Nanobody Mutations at a Helix and Loop Surface of a Response Regulator

A surface that is greasy in one place and charged in the next poses an awkward problem for a binder. Nonpolar side chains gain by burying themselves against its oily patches, yet every acid nearby holds water tightly and resists being covered by something that cannot replace that water. The response regulator from Candidatus Binatus sp. presents such a surface, with alanine, leucine, valine and methionine set among aspartates and glutamates, and a lysine and a proline in a neighbouring loop. The binder is a nanobody, a single antibody domain that reaches its target mainly through three loops, CDR1, CDR2 and CDR3. Structures and effects alike are calculated from models of the interface; no experiment has tested them.

The target sequence is: MQSDPEREGPDILVVEDDEDAREALVALLQMKGYHAVPAGNGREALDYLDQASAPELIILDLWMPVMDGWQFRAEQARNPRLAHIPVIVVTALSDRADIDANEVIIKPVDVDRLLTKVDQYCRREPRP
The starting nanobody sequence is: QVQLVESGGGLVQAGGSLRLSCAVSGRIPSIPLVGWFRQAPGKEREFVATIFKAFAMVLYADSVKGRFTISRDTAKNMVFLQMNSLKIEDTALYYCAVLELQPDSDLDDPADYDYWGQGTQVTVSS

Here is the predicted structure of the unmutated complex.
Amino acid sequence: MQSDPEREGPDILVVEDDEDAREALVALLQMKGYHAVPAGNGREALDYLDQASAPELIILDLWMPVMDGWQFRAEQARNPRLAHIPVIVVTALSDRADIDANEVIIKPVDVDRLLTKVDQYCRREPRP
Amino acid sequence: QVQLVESGGGLVQAGGSLRLSCAVSGRIPSIPLVGWFRQAPGKEREFVATIFKAFAMVLYADSVKGRFTISRDTAKNMVFLQMNSLKIEDTALYYCAVLELQPDSDLDDPADYDYWGQGTQVTVSS
């Protein structure tokens, strides 16, 4: 299959304000064949989602400037187009109890565990 | 440019613990991964664990998962490998290494790591 117009959106949207962490996570996912795109906070993520095809999965950090992960989840939940997109939250132990998400991974992030969960939620086959 | 110094190796009985340290100095890459590798006599150098600067992402070889813990002290530019429940087969020369992450990097392939320490010997006796 040379191309598929219905694959124009990313597989994964990575929402993380720390530039190094964001780049590392995107690079890791792309190494594994996923099309991953970055956003630096919840606002950037929503702006992207307003203009693009929805991803199959969102990976979300909670502590971010401008719009944090809790605020992003609240906005996502109110938008019928976005509400069903699965979310993996990555967070510190102290914050895990107050977020509703499909998965919560406590830092430090085990890469194998993360990729296993990504594989479960991202239904498109990774591309080379 | 980047210098790596391992310490903490030694002789330990099976079931025991050791903590290895890696001091990282010099011009550190902007997105550094610090990994531990080991090489037993007559074998290829093999991946043990790696840790990312940010996001606190870690990856372990299956053979050490649950027994070894990699961690970092960013204030001191130190990376640690806590090795618990040591087995005779953990005997090896242990190296730390630094990788500047690129999209095509392989995190568990020693060929992709740019800088290496001299190694510290871990010997596990019965």
């Amino acid at each position: 299959m040379q191309s598929d117009p219905e694959r124009e959106g990313p597989d994964i949207l990575v929402v993380e304000d720390d530039e190094d962490a964001r780049e590392a996570l995107v690079a890791l996912l792309q190494m594994k064949g996923y099309h991953a795109v970055p956003a630096g906070n919840g606002r950037e993520a929503l702006d992207y989602l307003d203009q693009a095809s929805a991803p199959e999965l969102i990976i979300l950090d909670l502590w971010m400037p401008v719009m944090d992960g809790w605020q992003f989840r609240a906005e996502q939940a109110r938008n019928p187009r976005l509400a069903h997109i699965p979310v993996i939250v990555v967070t510190a132990l102290s914050d895990r109890a107050d977020i509703d998400a499909n998965e919560v991974i406590i830092k430090p992030v085990d890469v194998d565990r993360l990729l296993t969960k990504v594989d479960q939620y991202c239904r498109r086959e990774p591309r080379p | 440019q980047v210098q790596l110094v391992e310490s903490g190796g030694g002789l330990v009985q099976a079931g025991g613990s050791l903590r290895l340290s890696c001091a990282v100095s010099g011009r550190i890459p902007s997105i550094p991964l610090v990994g531990w590798f080991r090489q037993a006599p007559g074998k290829e150098r093999e991946f043990v664990a790696t840790i990312f600067k940010a996001f606190a992402m870690v990856l372990y070889a299956d053979s050490v998962k649950g027994r070894f813990t990699i961690s970092r002290d960013t204030a001191k530019n130190m990376v640690f490998l806590q090795m618990n429940s040591l087995k005779i087969e953990d005997t090896a020369l242990y190296y730390c290494a630094v990788l500047e992450l690129q999209p095509d990097s392989d995190l568990d392939d020693p060929a992709d790591y740019d800088y290496w320490g001299q190694g510290t010997q871990v010997t596990v006796s019965s």

Residues are numbered sequentially along each chain, not by an antibody scheme. On the target, the site joins a helical face running from D20 to M31 with a segment from K107 to L114. In the starting design, CDR2 does most of the work. Its F52, A54, F55 and M57 lie against the helix, while A56, V58 and L59 line up along the second segment, where A56 and V58 also form backbone-to-backbone hydrogen bonds. From CDR3, L101 and L107 reach the helix. In the framework, K65 forms salt bridges with the target's D110 and D112, and D62 sits uncomfortably close to D112, an acid near an acid. This design is the first running best.

The first candidate carries the mutation A54L, in CDR2. Its predicted affinity decreases. A54 is a small residue resting on the target's D20 and A21, and the model cannot settle the larger leucine in its place. A likely reason is size: there may be little room for a bulkier nonpolar group beside the acidic D20. The starting design remains the running best.

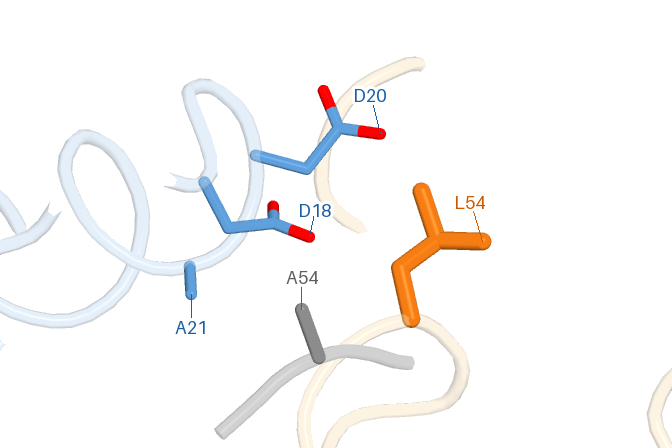
A54L in close-up, with the old side chain in gray, the new one in orange and the target's D18, D20 and A21 in blue. In every panel, a dashed line is a polar contact in that particular model; only those that persist from model to model count as bonds in the text.

The next candidate combines V58S in CDR2 with S105I in CDR3. The modelled interaction gets weaker. V58 covers the target's P108 and pairs backbone to backbone with V109 and V111, whereas S105 makes only marginal contact with M31. Neither replacement is placed with confidence. Serine offers less nonpolar surface to P108, which may contribute, but the two mutations are not separated and the loss cannot be assigned to either. The running best is unchanged.

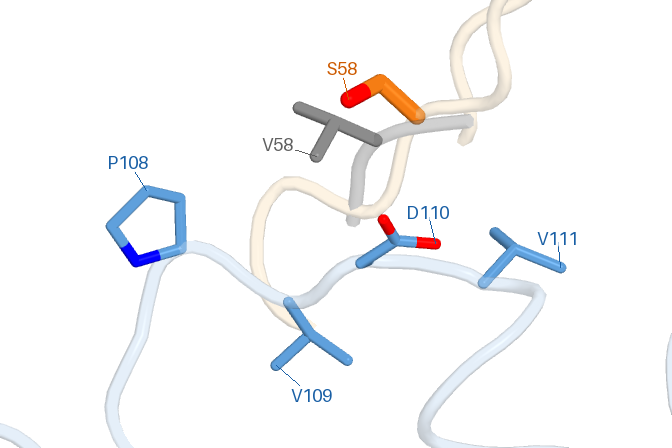
V58S in close-up, with the target's P108, V109, D110 and V111.

V58W tests the same CDR2 position alone, with a much larger side chain. Predicted affinity decreases here too. The contact with the target's P108 and the backbone pairing with V109 and V111 are no longer modelled reliably once tryptophan replaces valine. Since tryptophan is nonpolar and aromatic, its bulk is the more probable difficulty. The starting design is kept.

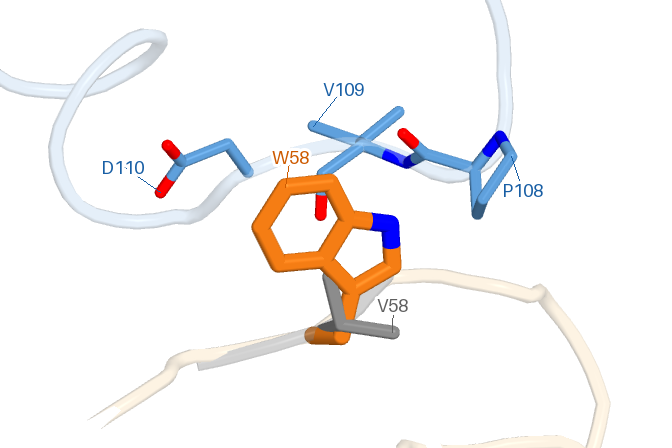
V58W in close-up, with the target's P108, V109 and D110.

In CDR3, the candidate L107W exchanges a leucine for a tryptophan. The modelled interaction becomes weaker. L107 rests against M31, towards the far end of the target's helical face, and the tryptophan finds no dependable position there. The inference is again one of size, a broad ring system being harder to accommodate than leucine. The running best does not change.

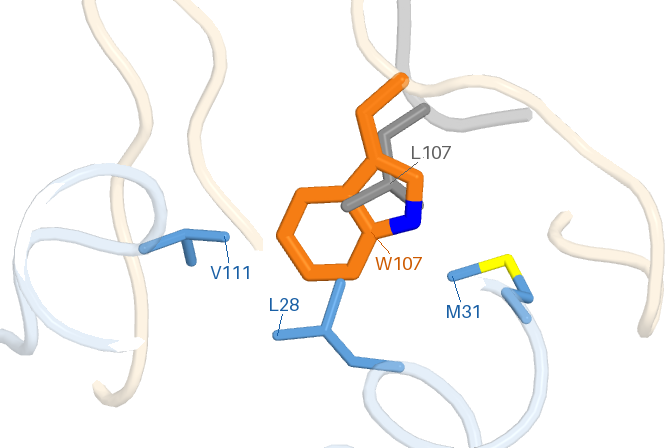
L107W in close-up, with the target's L28, M31 and V111.

The candidate I31V shortens a CDR1 side chain by one carbon. Predicted affinity stays about the same. In the running best, I31 only grazes the target's D20, E23 and A24; the valine sits more firmly on E23 and A24, and the unfavourable approach of the binder's D62 to the target's D112 is no longer seen. These apparent gains bring no clear benefit, and the contacts do not explain why. I31 is retained.

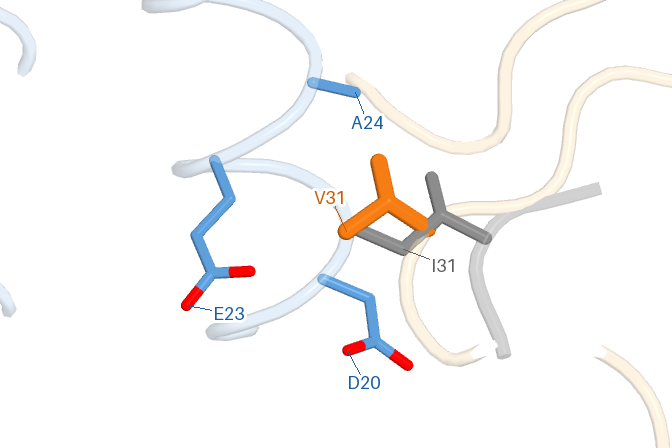
I31V in close-up, with the target's D20, E23 and A24.

L107A returns to CDR3, this time with a smaller side chain. Predicted affinity decreases sharply. The leucine's contact with the target's M31 has no reliable counterpart in the alanine model. Alanine has much less nonpolar surface to bury, which probably accounts for at least part of the loss. The starting design is still the running best.

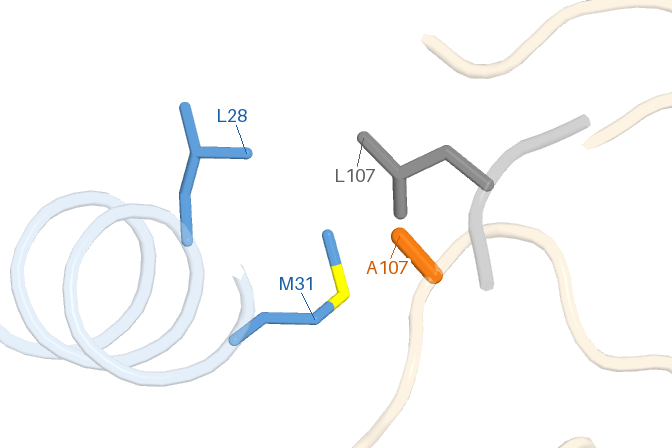
L107A in close-up, with the target's L28 and M31.

I31R places a positive charge in CDR1, and the modelled interaction gets weaker. With D20 and E23 of the target close by, an arginine might look attractive, but the model shows no settled pose for it and no salt bridge. Perhaps the long, charged side chain gives up more by leaving water than the nearby acids repay. The candidate is set aside and I31 stays.

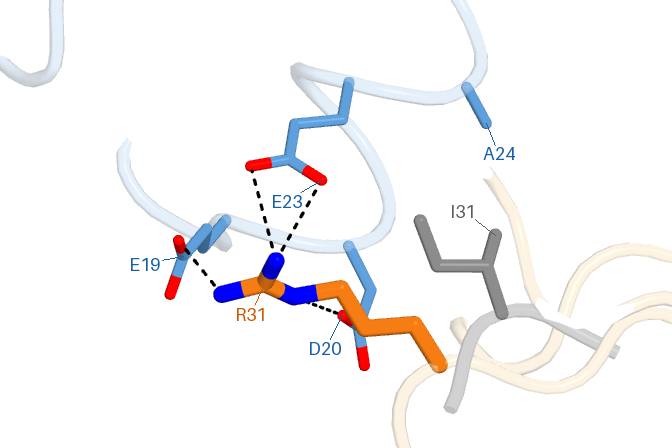
I31R in close-up, with the target's E19, D20, E23 and A24.

Two CDR2 mutations, F52L and L59I, come together in the next candidate. Its predicted affinity decreases. F52 lies on the target's A24 and L59 on V111, and neither new side chain holds a confident position. Both replacements remain nonpolar, so a change of polarity is not the explanation; shape or the loss of the aromatic ring may matter, but the pair does not show which mutation is responsible. The running best is unchanged.

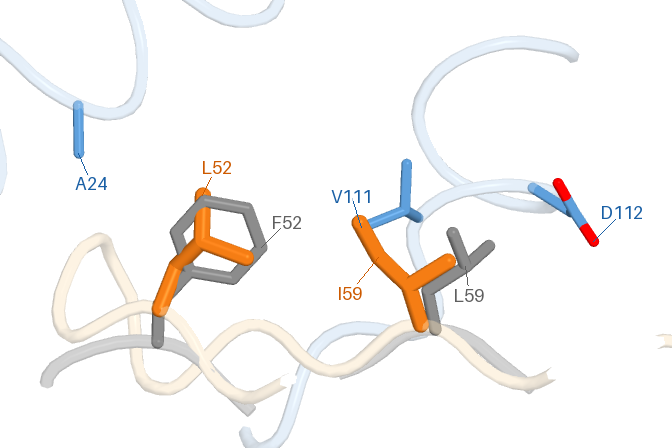
F52L and L59I in close-up, with the target's A24, V111 and D112.

The candidate F55V trims a large aromatic residue in CDR2 to a small branched one. Predicted affinity increases. F55 reaches the target's L25, D61 and V90, while V55 settles on A21 instead. The gain comes despite fewer listed contacts, which suggests that a compact nonpolar group suits this spot better than a bulky ring near the acidic D61. F55V is carried forward, and the design containing it becomes the running best.

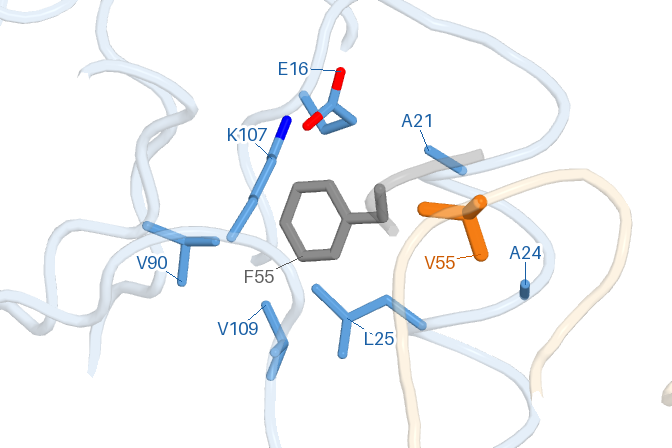
F55V in close-up, with the target's E16, A21, A24, L25, V90, K107 and V109.

On this new background, F52Q replaces the CDR2 phenylalanine with a polar side chain. The modelled interaction gets much weaker. F52 now covers both A24 and L28 of the target, and glutamine has no confident placement over them. Its amide would have to shed water to sit against nonpolar residues, a cost that plausibly explains the drop. The running best keeps F52.

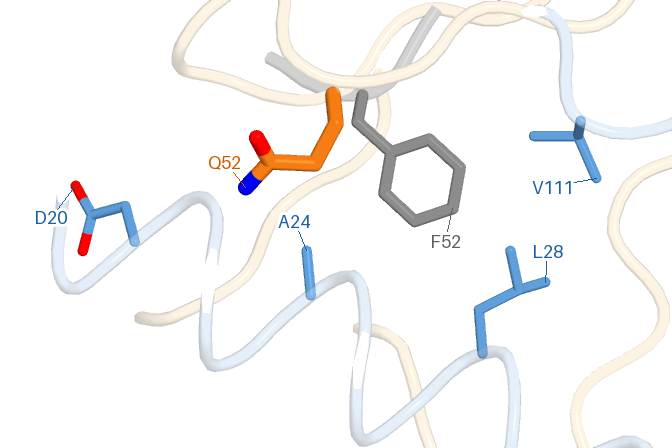
F52Q in close-up, with the target's D20, A24, L28 and V111.

P29S lies in CDR1, and its predicted affinity increases. Neither the old proline nor the new serine has a steady contact with the target, so the interface does not explain the gain. Serine allows the backbone more freedom than proline does, and an indirect effect on the loop is possible, though not demonstrated. The mutation is carried forward alongside F55V in a new running best.

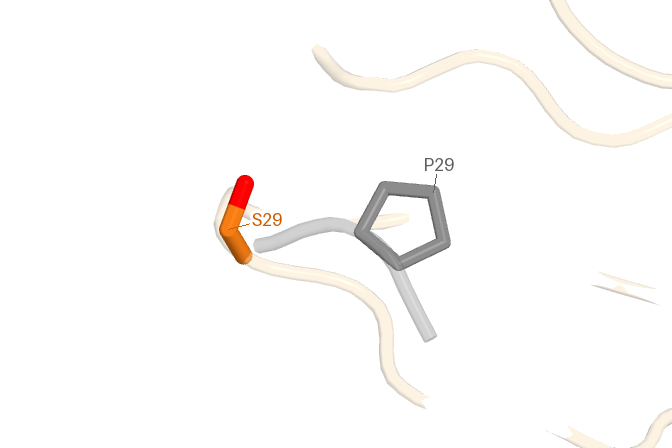
P29S in close-up, with no target residue near enough to be drawn.

V55M enlarges the CDR2 residue that F55V had made small. Predicted affinity falls sharply. Methionine keeps the contact with the target's A21 and adds L25 and V90, but the binder's I31 loses its hold on E23 and A24. The longer side chain therefore gains contacts of its own without a predicted benefit, perhaps because its length disturbs the fit nearby. V55 remains in the running best.

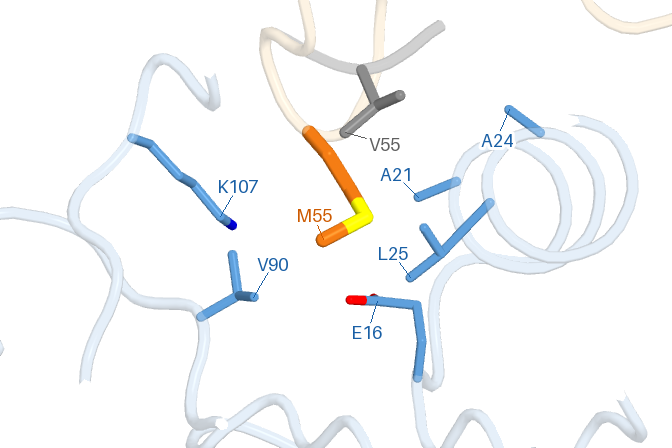
V55M in close-up, with the target's E16, A21, A24, L25, V90 and K107.

I31V is tried again, now in the presence of F55V and P29S. Predicted affinity is essentially unchanged. Isoleucine and valine both lie against the target's E23 and A24, so the similar result fits their similar size and nonpolar character. I31 is kept, and the running best stays as it was.

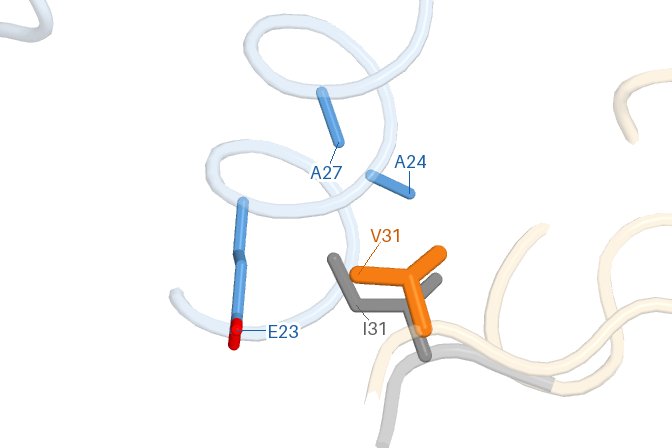
I31V on the newer background in close-up, with the target's E23, A24 and A27.

L107A is likewise repeated on this background. The modelled interaction again gets much weaker. As before, L107 in CDR3 touches the target's M31 and the alanine cannot be placed with confidence. The repeated loss supports the inference that this position needs more nonpolar surface than a methyl group provides. L107 is retained.

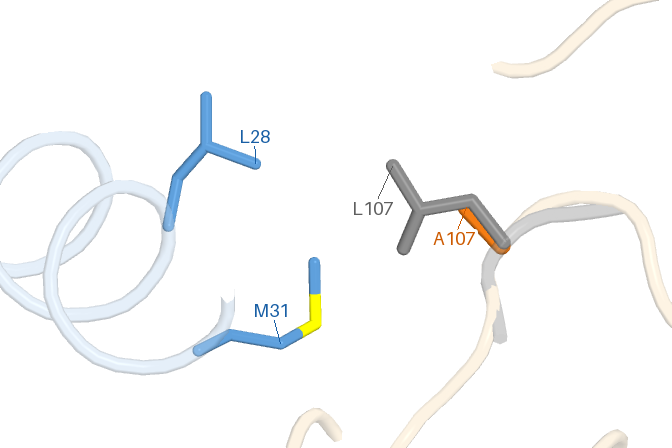
L107A on the newer background in close-up, with the target's L28 and M31.

F52Y keeps the aromatic ring in CDR2 but adds a hydroxyl group. Predicted affinity decreases sharply. The phenylalanine covers the target's A24 and L28, whereas the tyrosine has no trustworthy pose. An aromatic ring is evidently not sufficient in the model, and the added polar group, which would be costly to bury against nonpolar neighbours, is a probable cause. The running best still carries F52.

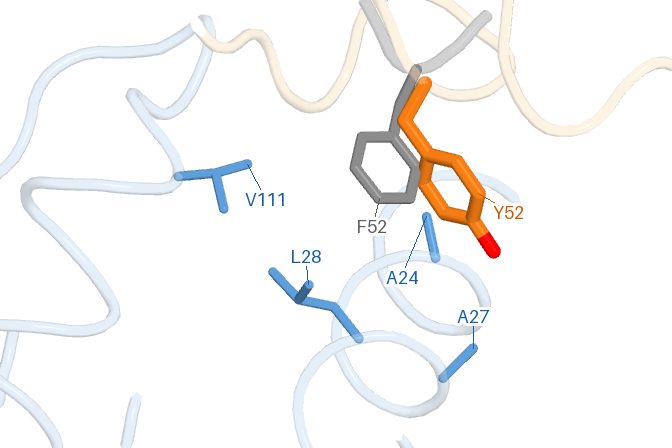
F52Y in close-up, with the target's A24, A27, L28 and V111.

The next candidate pairs P32S in CDR1 with A56E in CDR2. Predicted affinity increases. Position 32 has no steady target contact before or after. At position 56, glutamate keeps both the packing against the target's P108 and the backbone hydrogen bond to V109. Elsewhere in CDR1, S30 gains contact with D20 and a hydrogen bond to E23, and I31 extends to A27. A negative charge near the target's K107 may help, although no salt bridge is reported, and the two mutations cannot be credited separately. Both are carried forward in the new running best.

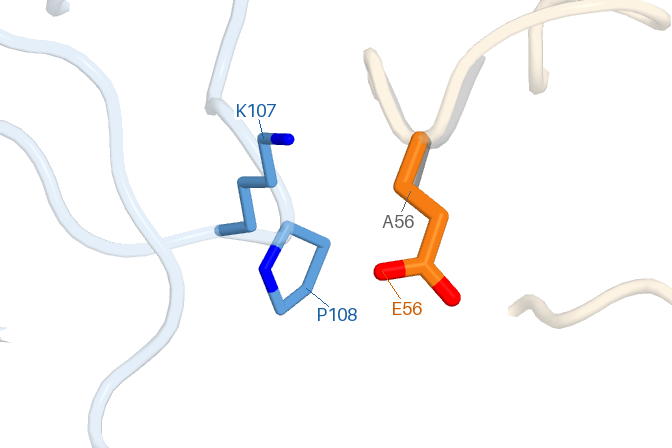
A56E in close-up, with the target's K107 and P108.

That design is the overall best, and it differs from the starting nanobody by P29S, P32S, F55V and A56E. Its predicted affinity is far higher than that of the start, and its modelled interface is confident. The salt bridges of K65 are no longer among the listed contacts, so the computed improvement does not appear to rest on them.

The sequence of the overall best design is: QVQLVESGGGLVQAGGSLRLSCAVSGRISSISLVGWFRQAPGKEREFVATIFKAVEMVLYADSVKGRFTISRDTAKNMVFLQMNSLKIEDTALYYCAVLELQPDSDLDDPADYDYWGQGTQVTVSS

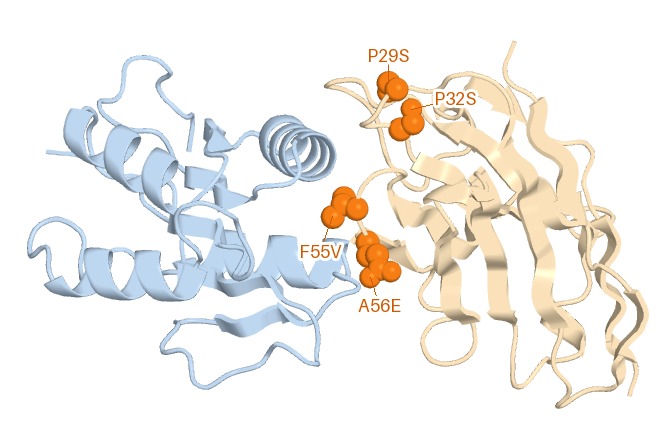
The whole complex of the overall best design, with the target in pale blue, the binder in pale orange and the side chains that differ from the start as orange spheres.

Taken together, the predictions favor a binder that lays a closely fitted nonpolar surface on the helix and keeps its CDR2 backbone paired with the neighbouring segment. Position 52 favors phenylalanine over the target's A24 and L28: glutamine and tyrosine are both strongly disfavored, and leucine also fares poorly, though only in company with L59I. Position 107 favors leucine against M31, with alanine too small and tryptophan apparently too large. Position 55 calls for a compact nonpolar residue beside A21, since valine is preferred to both phenylalanine and methionine even though those two reach more of the target.

Position 58 favors a mid-sized nonpolar residue such as valine, which covers P108 while its backbone bonds with V109 and V111. Tryptophan is disfavored there, and serine is doubtful because it was tried only with S105I. Position 54 is best left small near D20 and A21. Position 31 accepts isoleucine or valine against E23 and A24 but not arginine, so the presence of acids on the target is not by itself a reason to add a positive charge. Glutamate at position 56 is compatible with P108 and V109, and may suit the nearby K107, but its share of the gain is unresolved from that of P32S. P29S is favored without a contact to explain it, a reminder that residues away from the interface can also matter in the model. What to avoid, on these predictions, is polarity over the A24 and L28 patch, excess bulk at positions 54, 55, 58 and 107, and the assumption that more contacts must mean tighter binding.